A nanobody against an acidic site on a nucleotidyltransferase domain

A surface that mixes carboxylates with exposed hydrophobic groups poses a double problem: a binder has to cover the nonpolar patches without stripping water from charges that it cannot pair. Such a site lay on the target considered here, a polymerase beta nucleotidyltransferase domain-containing protein from Planctomycetota. All structures and binding outcomes were computational predictions, and none was measured.

Target sequence: MVATREQAIEITGKTKEALEKIYGKRLRMVCLYGSAARGQLHQDSDIDIAVILDRITDRFEEYERISQIGSDMSLSYDTLVSFLLVSESDYQNGRFAVHRIIKKEGIPA

Starting nanobody sequence: QLQLVESGGGLVQAGGSMRLSCAASRNDLVLTMGWHRQAPGKQRELVAKIFYRYTLYADSVKGRFTISRDNTKNTVYLQMNSLKVEDTAVYYCAARDRLDDGTYWGQGTQVTVSS

Structure prediction before any mutation:
Amino acid sequence: MVATREQAIEITGKTKEALEKIYGKRLRMVCLYGSAARGQLHQDSDIDIAVILDRITDRFEEYERISQIGSDMSLSYDTLVSFLLVSESDYQNGRFAVHRIIKKEGIPA
Amino acid sequence: QLQLVESGGGLVQAGGSMRLSCAASRNDLVLTMGWHRQAPGKQRELVAKIFYRYTLYADSVKGRFTISRDNTKNTVYLQMNSLKVEDTAVYYCAARDRLDDGTYWGQGTQVTVSS
């Protein structure tokens, strides 16, 4: 029920490969963050993955586009893989605390 | 702040079914939501959680419980079938806000399964 940090890194890499097929040049970065990136996974931890896109105009549509990847990864690893879609500008500007956390501790795939 | 309002719960016989609901006061696209439970004398444990369409269940409830989410209402549901006495607990709705990395809890609802 709980992923290891090594598994979280593996999931992040596989996620990037899958997303590249969907987004191409729009995909700017895929990055592990949160408790997994800090080496602090526990029984109830999600695997937090940030997905930085060139821009986001319809967030609901983007989550629909990637939904099968999230489902497949969560099922395969018996853990919740949780995507945070971030525009490149929000990432660069550090608009919310989470964007600054991703910059500080994120592990790019 | 995020507020969670649970509903449902009560007394049910073993083998029966029950549905819990939890409404969040805010937009659900950045929330992981789910249910935890705490039986008397035990630690709180995860039952099920959902982010968007991605779900995860505790082994003890797989095949019997189903979590689902109405994105338009920002509401999560827990359908509990084939209930057992050991499912007796206070059930708490939980949400994780991905923007502030905070966890928010409802006040809990009692589910009692009688034999």

Residues were numbered sequentially along each chain, not by an antibody scheme. In the starting model, the nanobody's second binding loop, CDR2, laid Phe51, Tyr52 and Tyr54 against a target helix bearing Tyr63, Glu64 and Ser67 and a strand running from Leu80 to Leu84. Binder Lys49, Arg53, Lys62 and Arg96 formed salt bridges with target carboxylates, and CDR1 and CDR3 reached the target's Phe60 and Phe96, respectively. A script chose the substitutions, applying each round to the best design so far.

The first round, Arg53→Asn in CDR2, left predicted binding essentially unchanged. The arginine had formed a salt bridge with target Glu64, whereas the shorter asparagine only grazed Ser67 and Ser71 on the same helix. The ion pair apparently contributed little net benefit, perhaps because pairing exposed charges barely repays their loss of water. The starting design was retained.

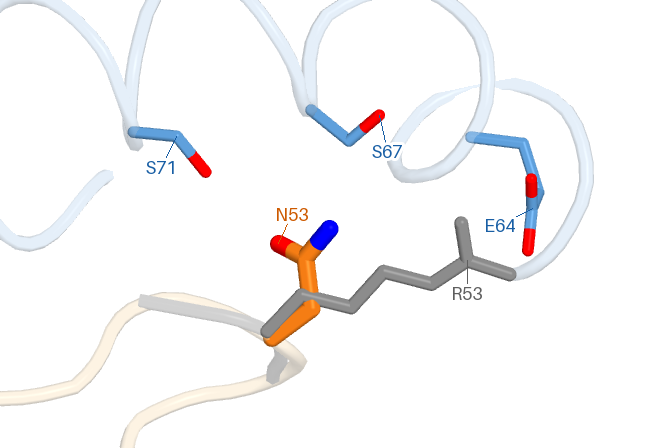
Arg53→Asn near target Glu64, Ser67 and Ser71, with the old side chain in gray, the new one in orange and target residues in blue. Only one of the repeated predictions is pictured each time, with dashes for its possible hydrogen bonds; some don't hold up in repeat predictions, and the text doesn't count them.

With Tyr54→Gly/Arg98→Leu, predicted affinity decreased sharply. Tyr54 had packed against target Ser67, Gly70, Ser71 and Phe83 and hydrogen-bonded to the backbone of Ile66. Arg98, in CDR3, had hydrogen-bonded to target Ser82 and the backbone of Phe83 while resting on Leu84. The variant could not be placed reliably on the target, and the loss could not be assigned to either substitution. Both were dropped.

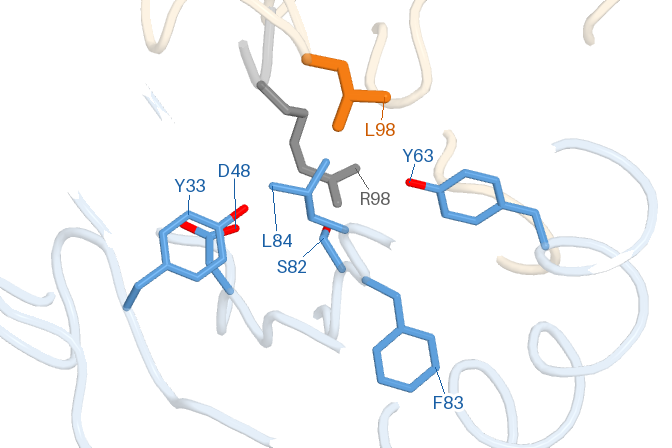
Arg98→Leu, shown with target Tyr63, Ser82, Phe83 and Leu84.

Lys49→Leu was predicted to be severely damaging and was discarded. The CDR2 lysine had paired with target Asp46, donated a hydrogen bond to the backbone of Asp44 and lain against Leu80. No dependable arrangement emerged for the variant, but leucine could have offered only the nonpolar contact, which suggested that this acidic loop needed a positively charged partner.

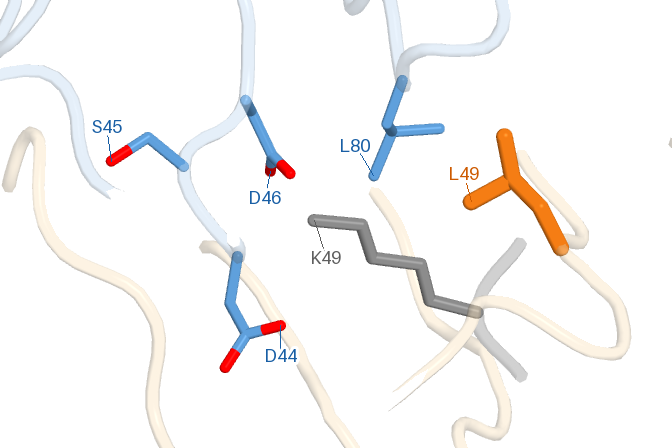
Lys49→Leu beside target Asp44, Ser45, Asp46 and Leu80.

Tyr54→Lys reduced predicted binding, and the starting design again stood. A flexible, charged chain replaced the ring that had touched both the target helix and Phe83. The modelled complex was too uncertain for its contacts to explain the result, although a lysine among these uncharged neighbors might have lacked a counterion.

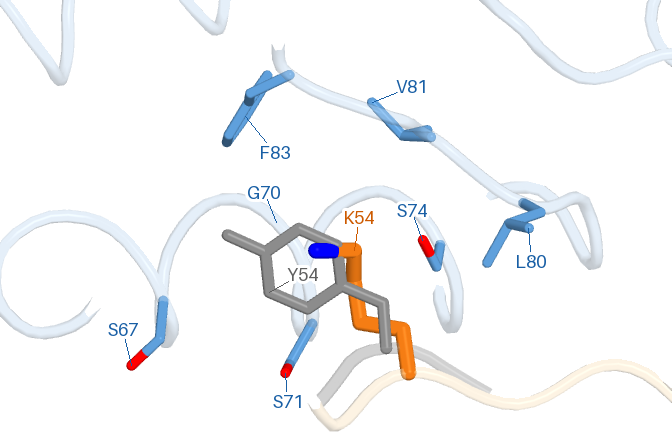
Tyr54→Lys among target Ser67, Gly70, Ser71 and Phe83.

Tyr54→Ala greatly improved predicted binding and gave the best design so far. Alanine surrendered the tyrosine's packing and hydrogen bond, making only light contact with target Gly70, Ser71, Ser74, Leu80 and Val81. Next to it, however, the backbone of binder Arg53 gained a hydrogen bond to target Ser71. Removing the ring probably let CDR2 settle more comfortably against the helix; a side chain with many contacts had not necessarily been a good fit.

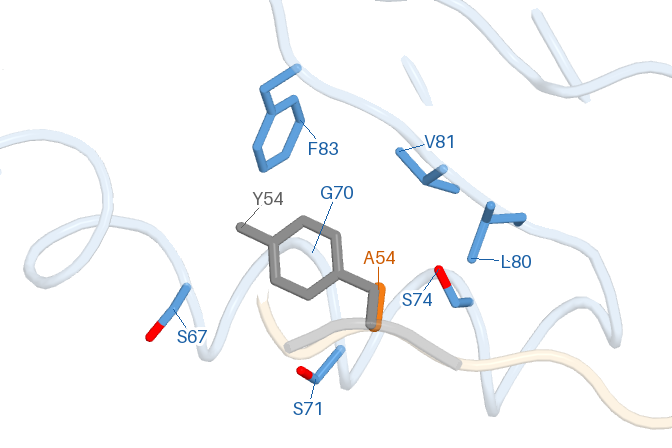
Tyr54→Ala with target Gly70, Ser71, Ser74, Leu80 and Val81.

On that background, Leu56→Asn increased predicted affinity and was also carried forward. The CDR2 leucine had lain against target Asp78 and Thr79, presenting hydrocarbon to a polar loop. Asparagine hydrogen-bonded to both the side chain and the backbone of Asp78 while fitting against Thr79 and Leu80. This better match of polarity was a likely source of the gain, though contacts also shifted elsewhere: binder Leu46 reached target Asp44, and binder Arg98 lost its hydrogen bond to target Ser82.

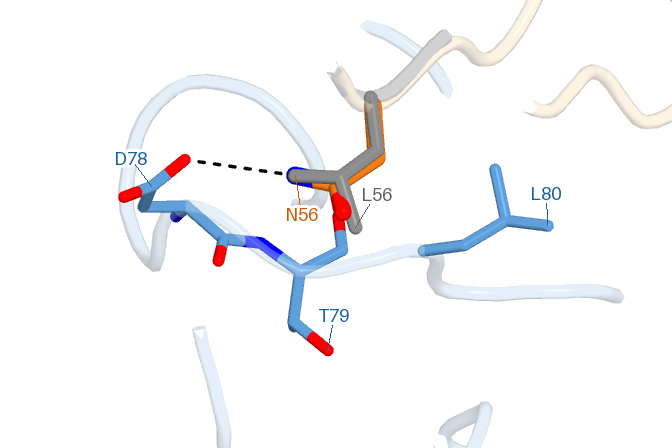
Leu56→Asn against target Asp78, Thr79 and Leu80.

The next variant, Asn56→Glu, was far inferior by the score. Glutamate kept the packing on target Thr79 and Leu80 and found a hydrogen bond to the Leu80 backbone, but it lost the bonds to Asp78 and brought a negative charge close to Asp46. Repulsion from the acidic surface plausibly outweighed the new bond, and Asn56 stayed.

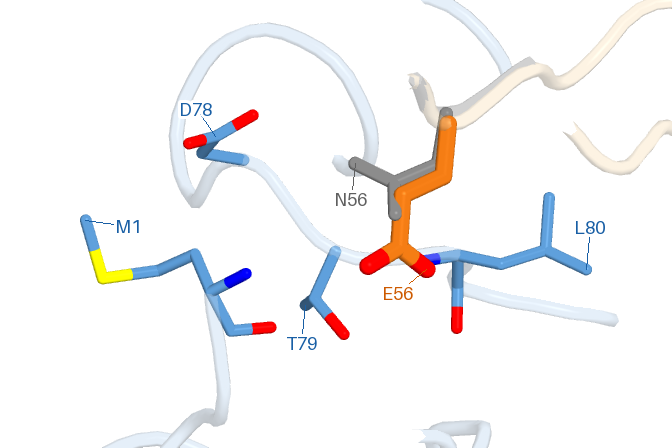
Asn56→Glu alongside target Asp78, Thr79 and Leu80.

Ala54→Gln was predicted to be tolerated, without an advantage that would displace alanine. Where the methyl group had only brushed the target, glutamine rested on Gly70 and hydrogen-bonded to the backbone of Val81. Small size was therefore not the sole requirement at position 54. A flexible, neutral side chain seemed to find room where an aromatic ring or a charged chain had fared less well.

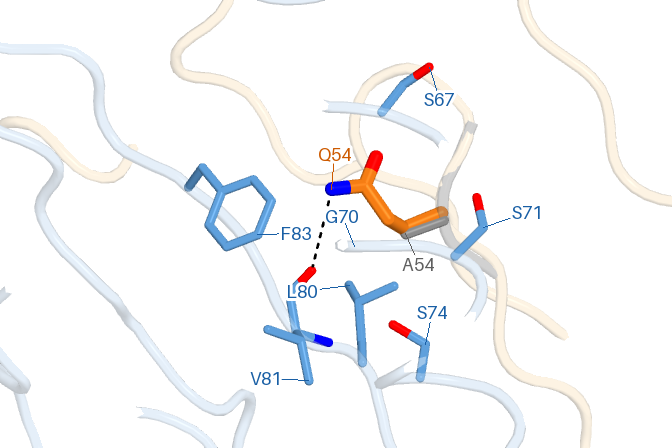
Ala54→Gln near target Gly70, Ser71, Ser74 and Val81.

In CDR3, Leu99→Ile made no appreciable difference to predicted affinity. Both isomers packed against target Phe96, so this hydrophobic contact appeared indifferent to where the side chain branched. Leucine was kept.

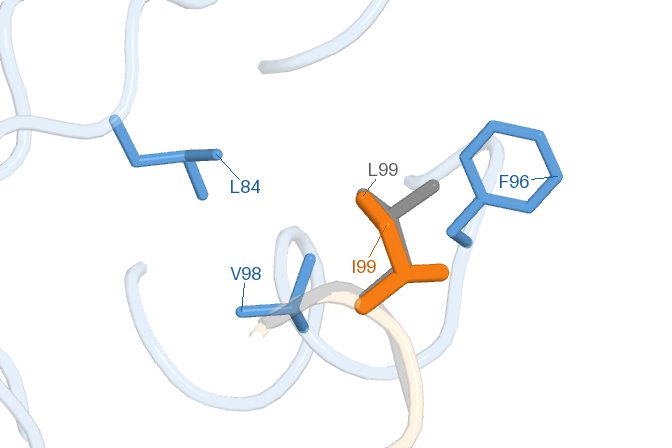
Leu99→Ile with target Leu84, Phe96 and Val98.

The double substitution Phe51→Ser/Arg53→His left predicted binding about the same and was not adopted. Phe51 had covered target Tyr63, Ser82 and Phe83; serine instead touched Leu80 and hydrogen-bonded to Ser82. Histidine exchanged the salt bridge to target Glu64 for a hydrogen bond, leaned on Ser67 and preserved the backbone bond to Ser71. Either the phenyl ring and the ion pair were worth little, or the new contacts made up for them.

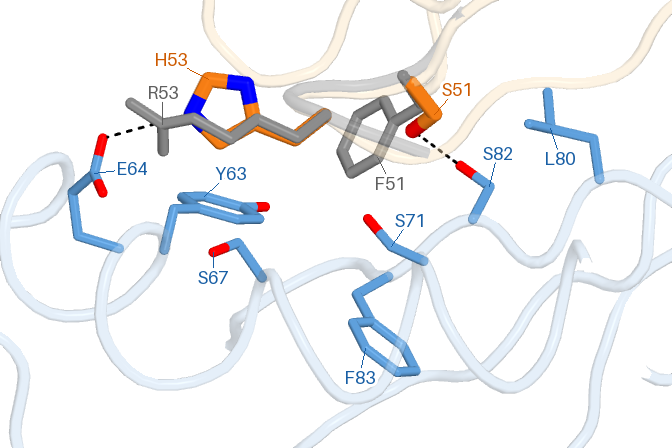
Phe51→Ser/Arg53→His facing target Tyr63, Glu64, Ser67, Leu80 and Ser82.

Phe51→Gly/Tyr52→His was predicted to be advantageous, and this variant became the best design so far. Glycine gave up the ring's packing and scarcely reached target Leu80. Histidine maintained the tyrosine's contact with target Tyr63 and its hydrogen bond to Glu64, and it also packed against Phe60. In CDR1, Leu29 left the target helix, while Leu31 and Thr32 came to rest on target Leu84 and Leu80, respectively. Less bulk in CDR2 may have allowed the nanobody to reseat itself, but neither substitution was tested alone, so the credit belonged to the pair.

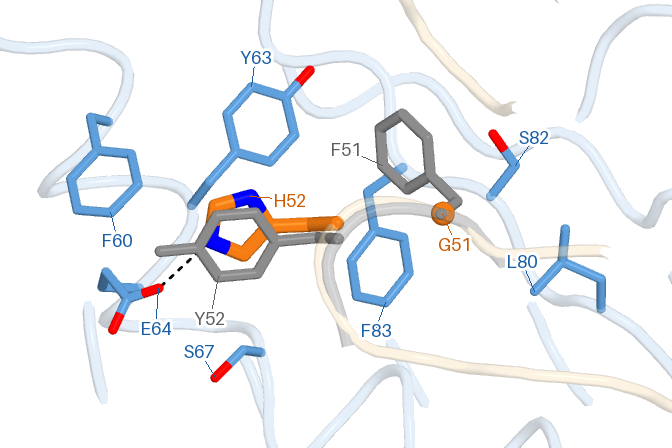
Phe51→Gly/Tyr52→His with target Phe60, Tyr63, Glu64, Leu80 and Phe83.

Predicted affinity was lower for Asn56→Asp/Leu99→Arg, which was set aside. Aspartate placed a negative charge beside target Asp78, where asparagine had made a hydrogen bond, and lost touch with Leu80. Arg99 preserved the leucine's packing on target Phe96 and its main-chain hydrogen bonds with Ala97 and Val98. The contacts, like the earlier glutamate variant, pointed to position 56, although a cost from the arginine could not be excluded.

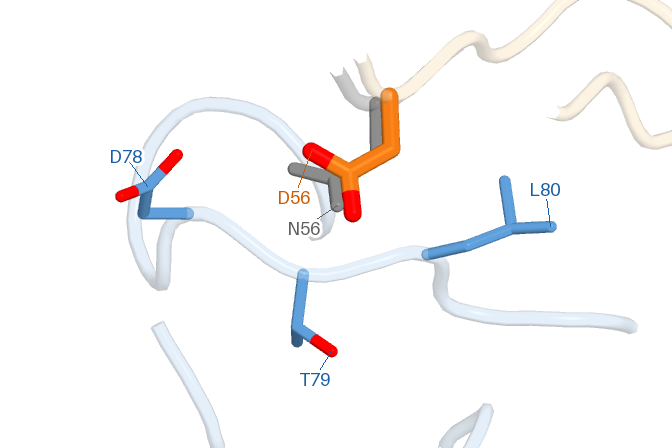
Asn56→Asp next to target Asp78, Thr79 and Leu80.

Ala54→Thr/Arg98→Asp reduced predicted binding by a wide margin and was rejected. Ala54 had sat lightly between the target helix and strand, and Arg98 by this stage lay against target Arg59 despite their like charges. An aspartate might have been expected to suit that neighbor, yet no trustworthy binding geometry was obtained. The branched threonine, the added negative charge near an acidic site, or both could have been responsible.

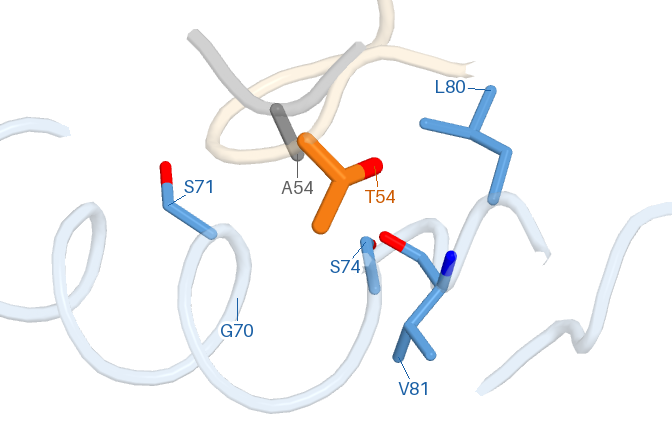
Ala54→Thr, with the variant laid onto the earlier design's pose, near target Gly70, Ser71, Ser74, Leu80 and Val81.

Tested alone, Arg98→Ile was inferior by the score. Isoleucine avoided the close approach to target Arg59 and packed against the target's Leu84 and Val98. At the same time, binder Leu31 lost its contact with Leu84, and binder Leu99 lost its main-chain bonds to target Ala97 and Val98. A locally attractive contact seemed to have come at the expense of the surrounding ones, and arginine remained.

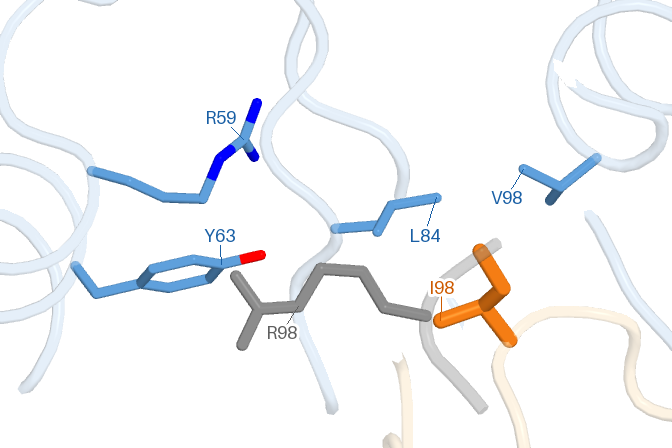
Arg98→Ile among target Arg59, Tyr63, Leu84 and Val98.

After Asp100→Leu, predicted binding was effectively unchanged. Either side chain at this CDR3 position only skimmed target Ala97, although the variant lost the main-chain bond between that residue and binder Leu99. The position appeared too peripheral for its charge or hydrophobicity to matter much, and the aspartate was left in place.

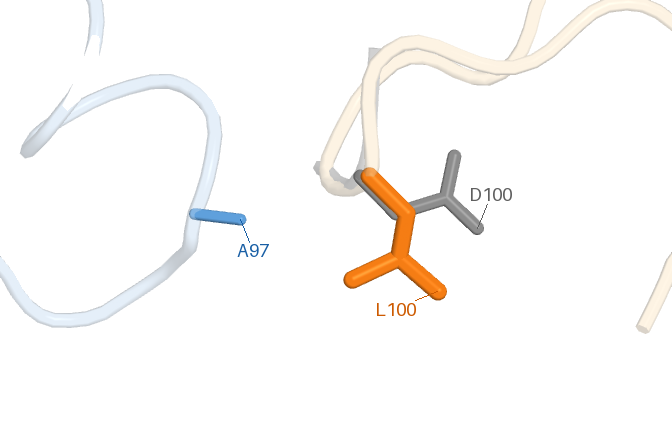
Asp100→Leu beside target Ala97.

The neighboring substitution Asp101→Asn was neutral by the score and was not carried forward. Aspartate had touched target Val98 and Ile101, and asparagine retained only the Val98 contact. The carboxylate had formed no salt bridge with the target, which may explain why an amide of similar shape served equally well.

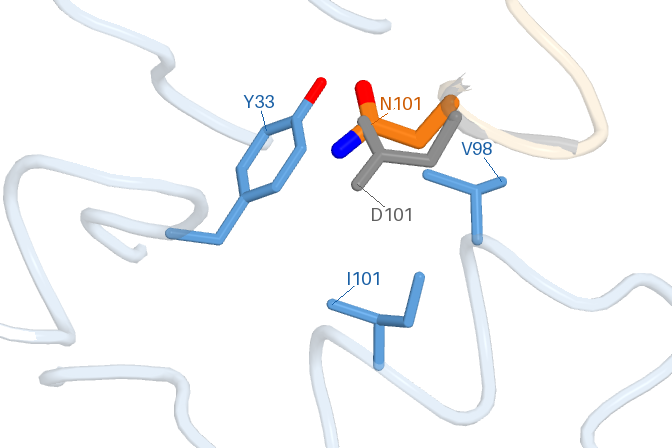
Asp101→Asn with target Tyr33, Val98 and Ile101.

Thr32→Phe in CDR1 caused a large decrease in predicted affinity. Threonine had rested on target Leu80, and the phenyl ring extended that contact to Ser82. Binder Asn56 lost its own packing on Leu80, while binder Arg98 gained hydrogen bonds to target Tyr63 and the Phe83 backbone. These contacts did not readily explain so large a loss, though the ring may have crowded the strand. Threonine was retained.

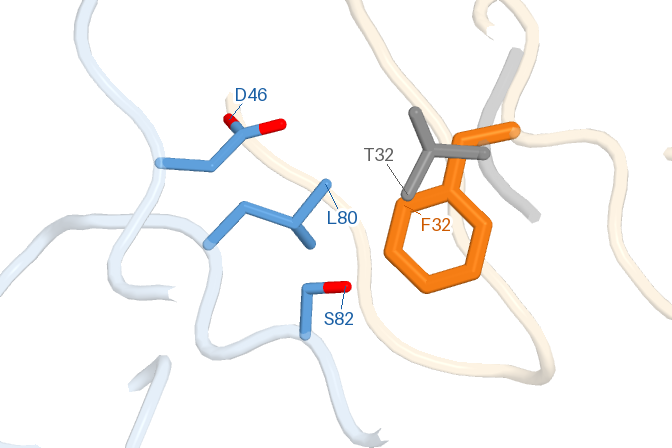
Thr32→Phe near target Asp46, Leu80 and Ser82.

Leu31→Trp was predicted to be damaging and was not kept. Leucine had packed against target Leu84, whereas tryptophan found no consistent contact with the target, and binder Leu99 lost its main-chain bond to target Ala97. The indole was probably too large for the space that leucine had occupied.

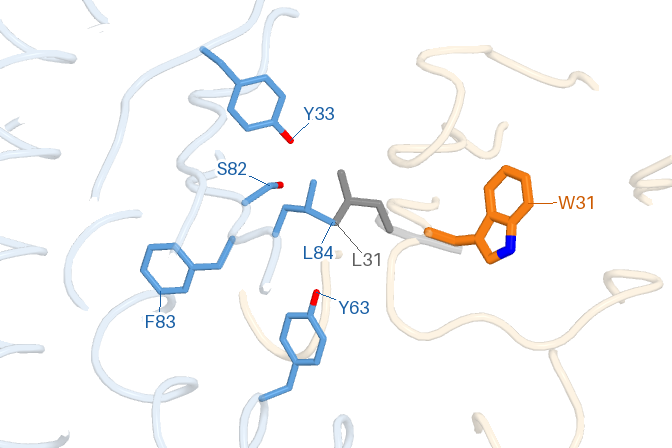
Leu31→Trp with target Tyr33, Tyr63, Ser82, Phe83 and Leu84.

With Lys49→Arg, predicted affinity held about level. Arginine reproduced the salt bridge to target Asp46, the hydrogen bond to the Asp44 backbone and the packing on Leu80, and it added a bond to the Ser45 backbone without evident benefit. Set beside the leucine variant, this implied that a long, positively charged hydrogen-bond donor mattered more than its exact form. Lysine stayed.

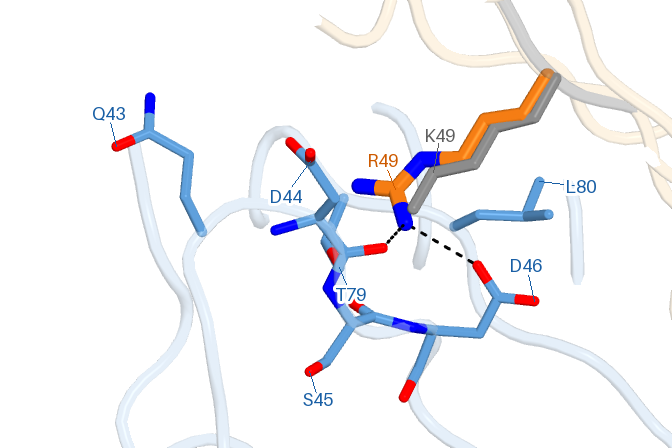
Lys49→Arg beside target Asp44, Ser45, Asp46 and Leu80.

The best design overall was that of the eleventh round, carrying Phe51→Gly/Tyr52→His/Tyr54→Ala/Leu56→Asn. All four substitutions lay in CDR2, and predicted binding was greatly improved over the start.

Final nanobody sequence: QLQLVESGGGLVQAGGSMRLSCAASRNDLVLTMGWHRQAPGKQRELVAKIGHRATNYADSVKGRFTISRDNTKNTVYLQMNSLKVEDTAVYYCAARDRLDDGTYWGQGTQVTVSS

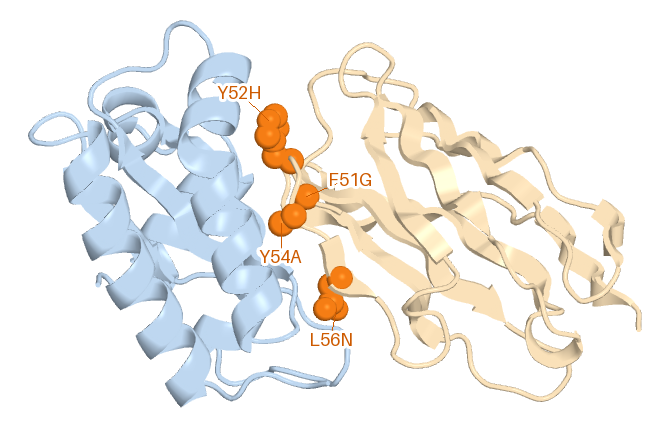
The whole final complex, with the target in pale blue, the nanobody in pale orange and the side chains that differ from the start as orange spheres.

The predictions favored a binder that met the target's carboxylates with cations or neutral hydrogen-bond donors. Binder position 49 did well with lysine or arginine opposite target Asp46, and position 56 with asparagine opposite target Asp78. Binder Arg96 paired with target Asp46 and Asp48, and binder Lys62 with target Asp78, although neither was varied. The salt bridge from binder Arg53 to target Glu64 appeared replaceable.

Against the helix and strand, the predictions favored modest bulk: alanine or glutamine at binder position 54, Gly51 together with His52, and Leu31 and Thr32 resting on target Leu84 and Leu80. In CDR3 they preferred arginine at 98 and accepted leucine or isoleucine at 99 against target Phe96, with some latitude at 100 and 101. They weighed against an acidic side chain at 56, tyrosine or lysine at 54, large aromatic rings at 31 and 32, and aliphatic replacements for the basic residues at 49 and 98.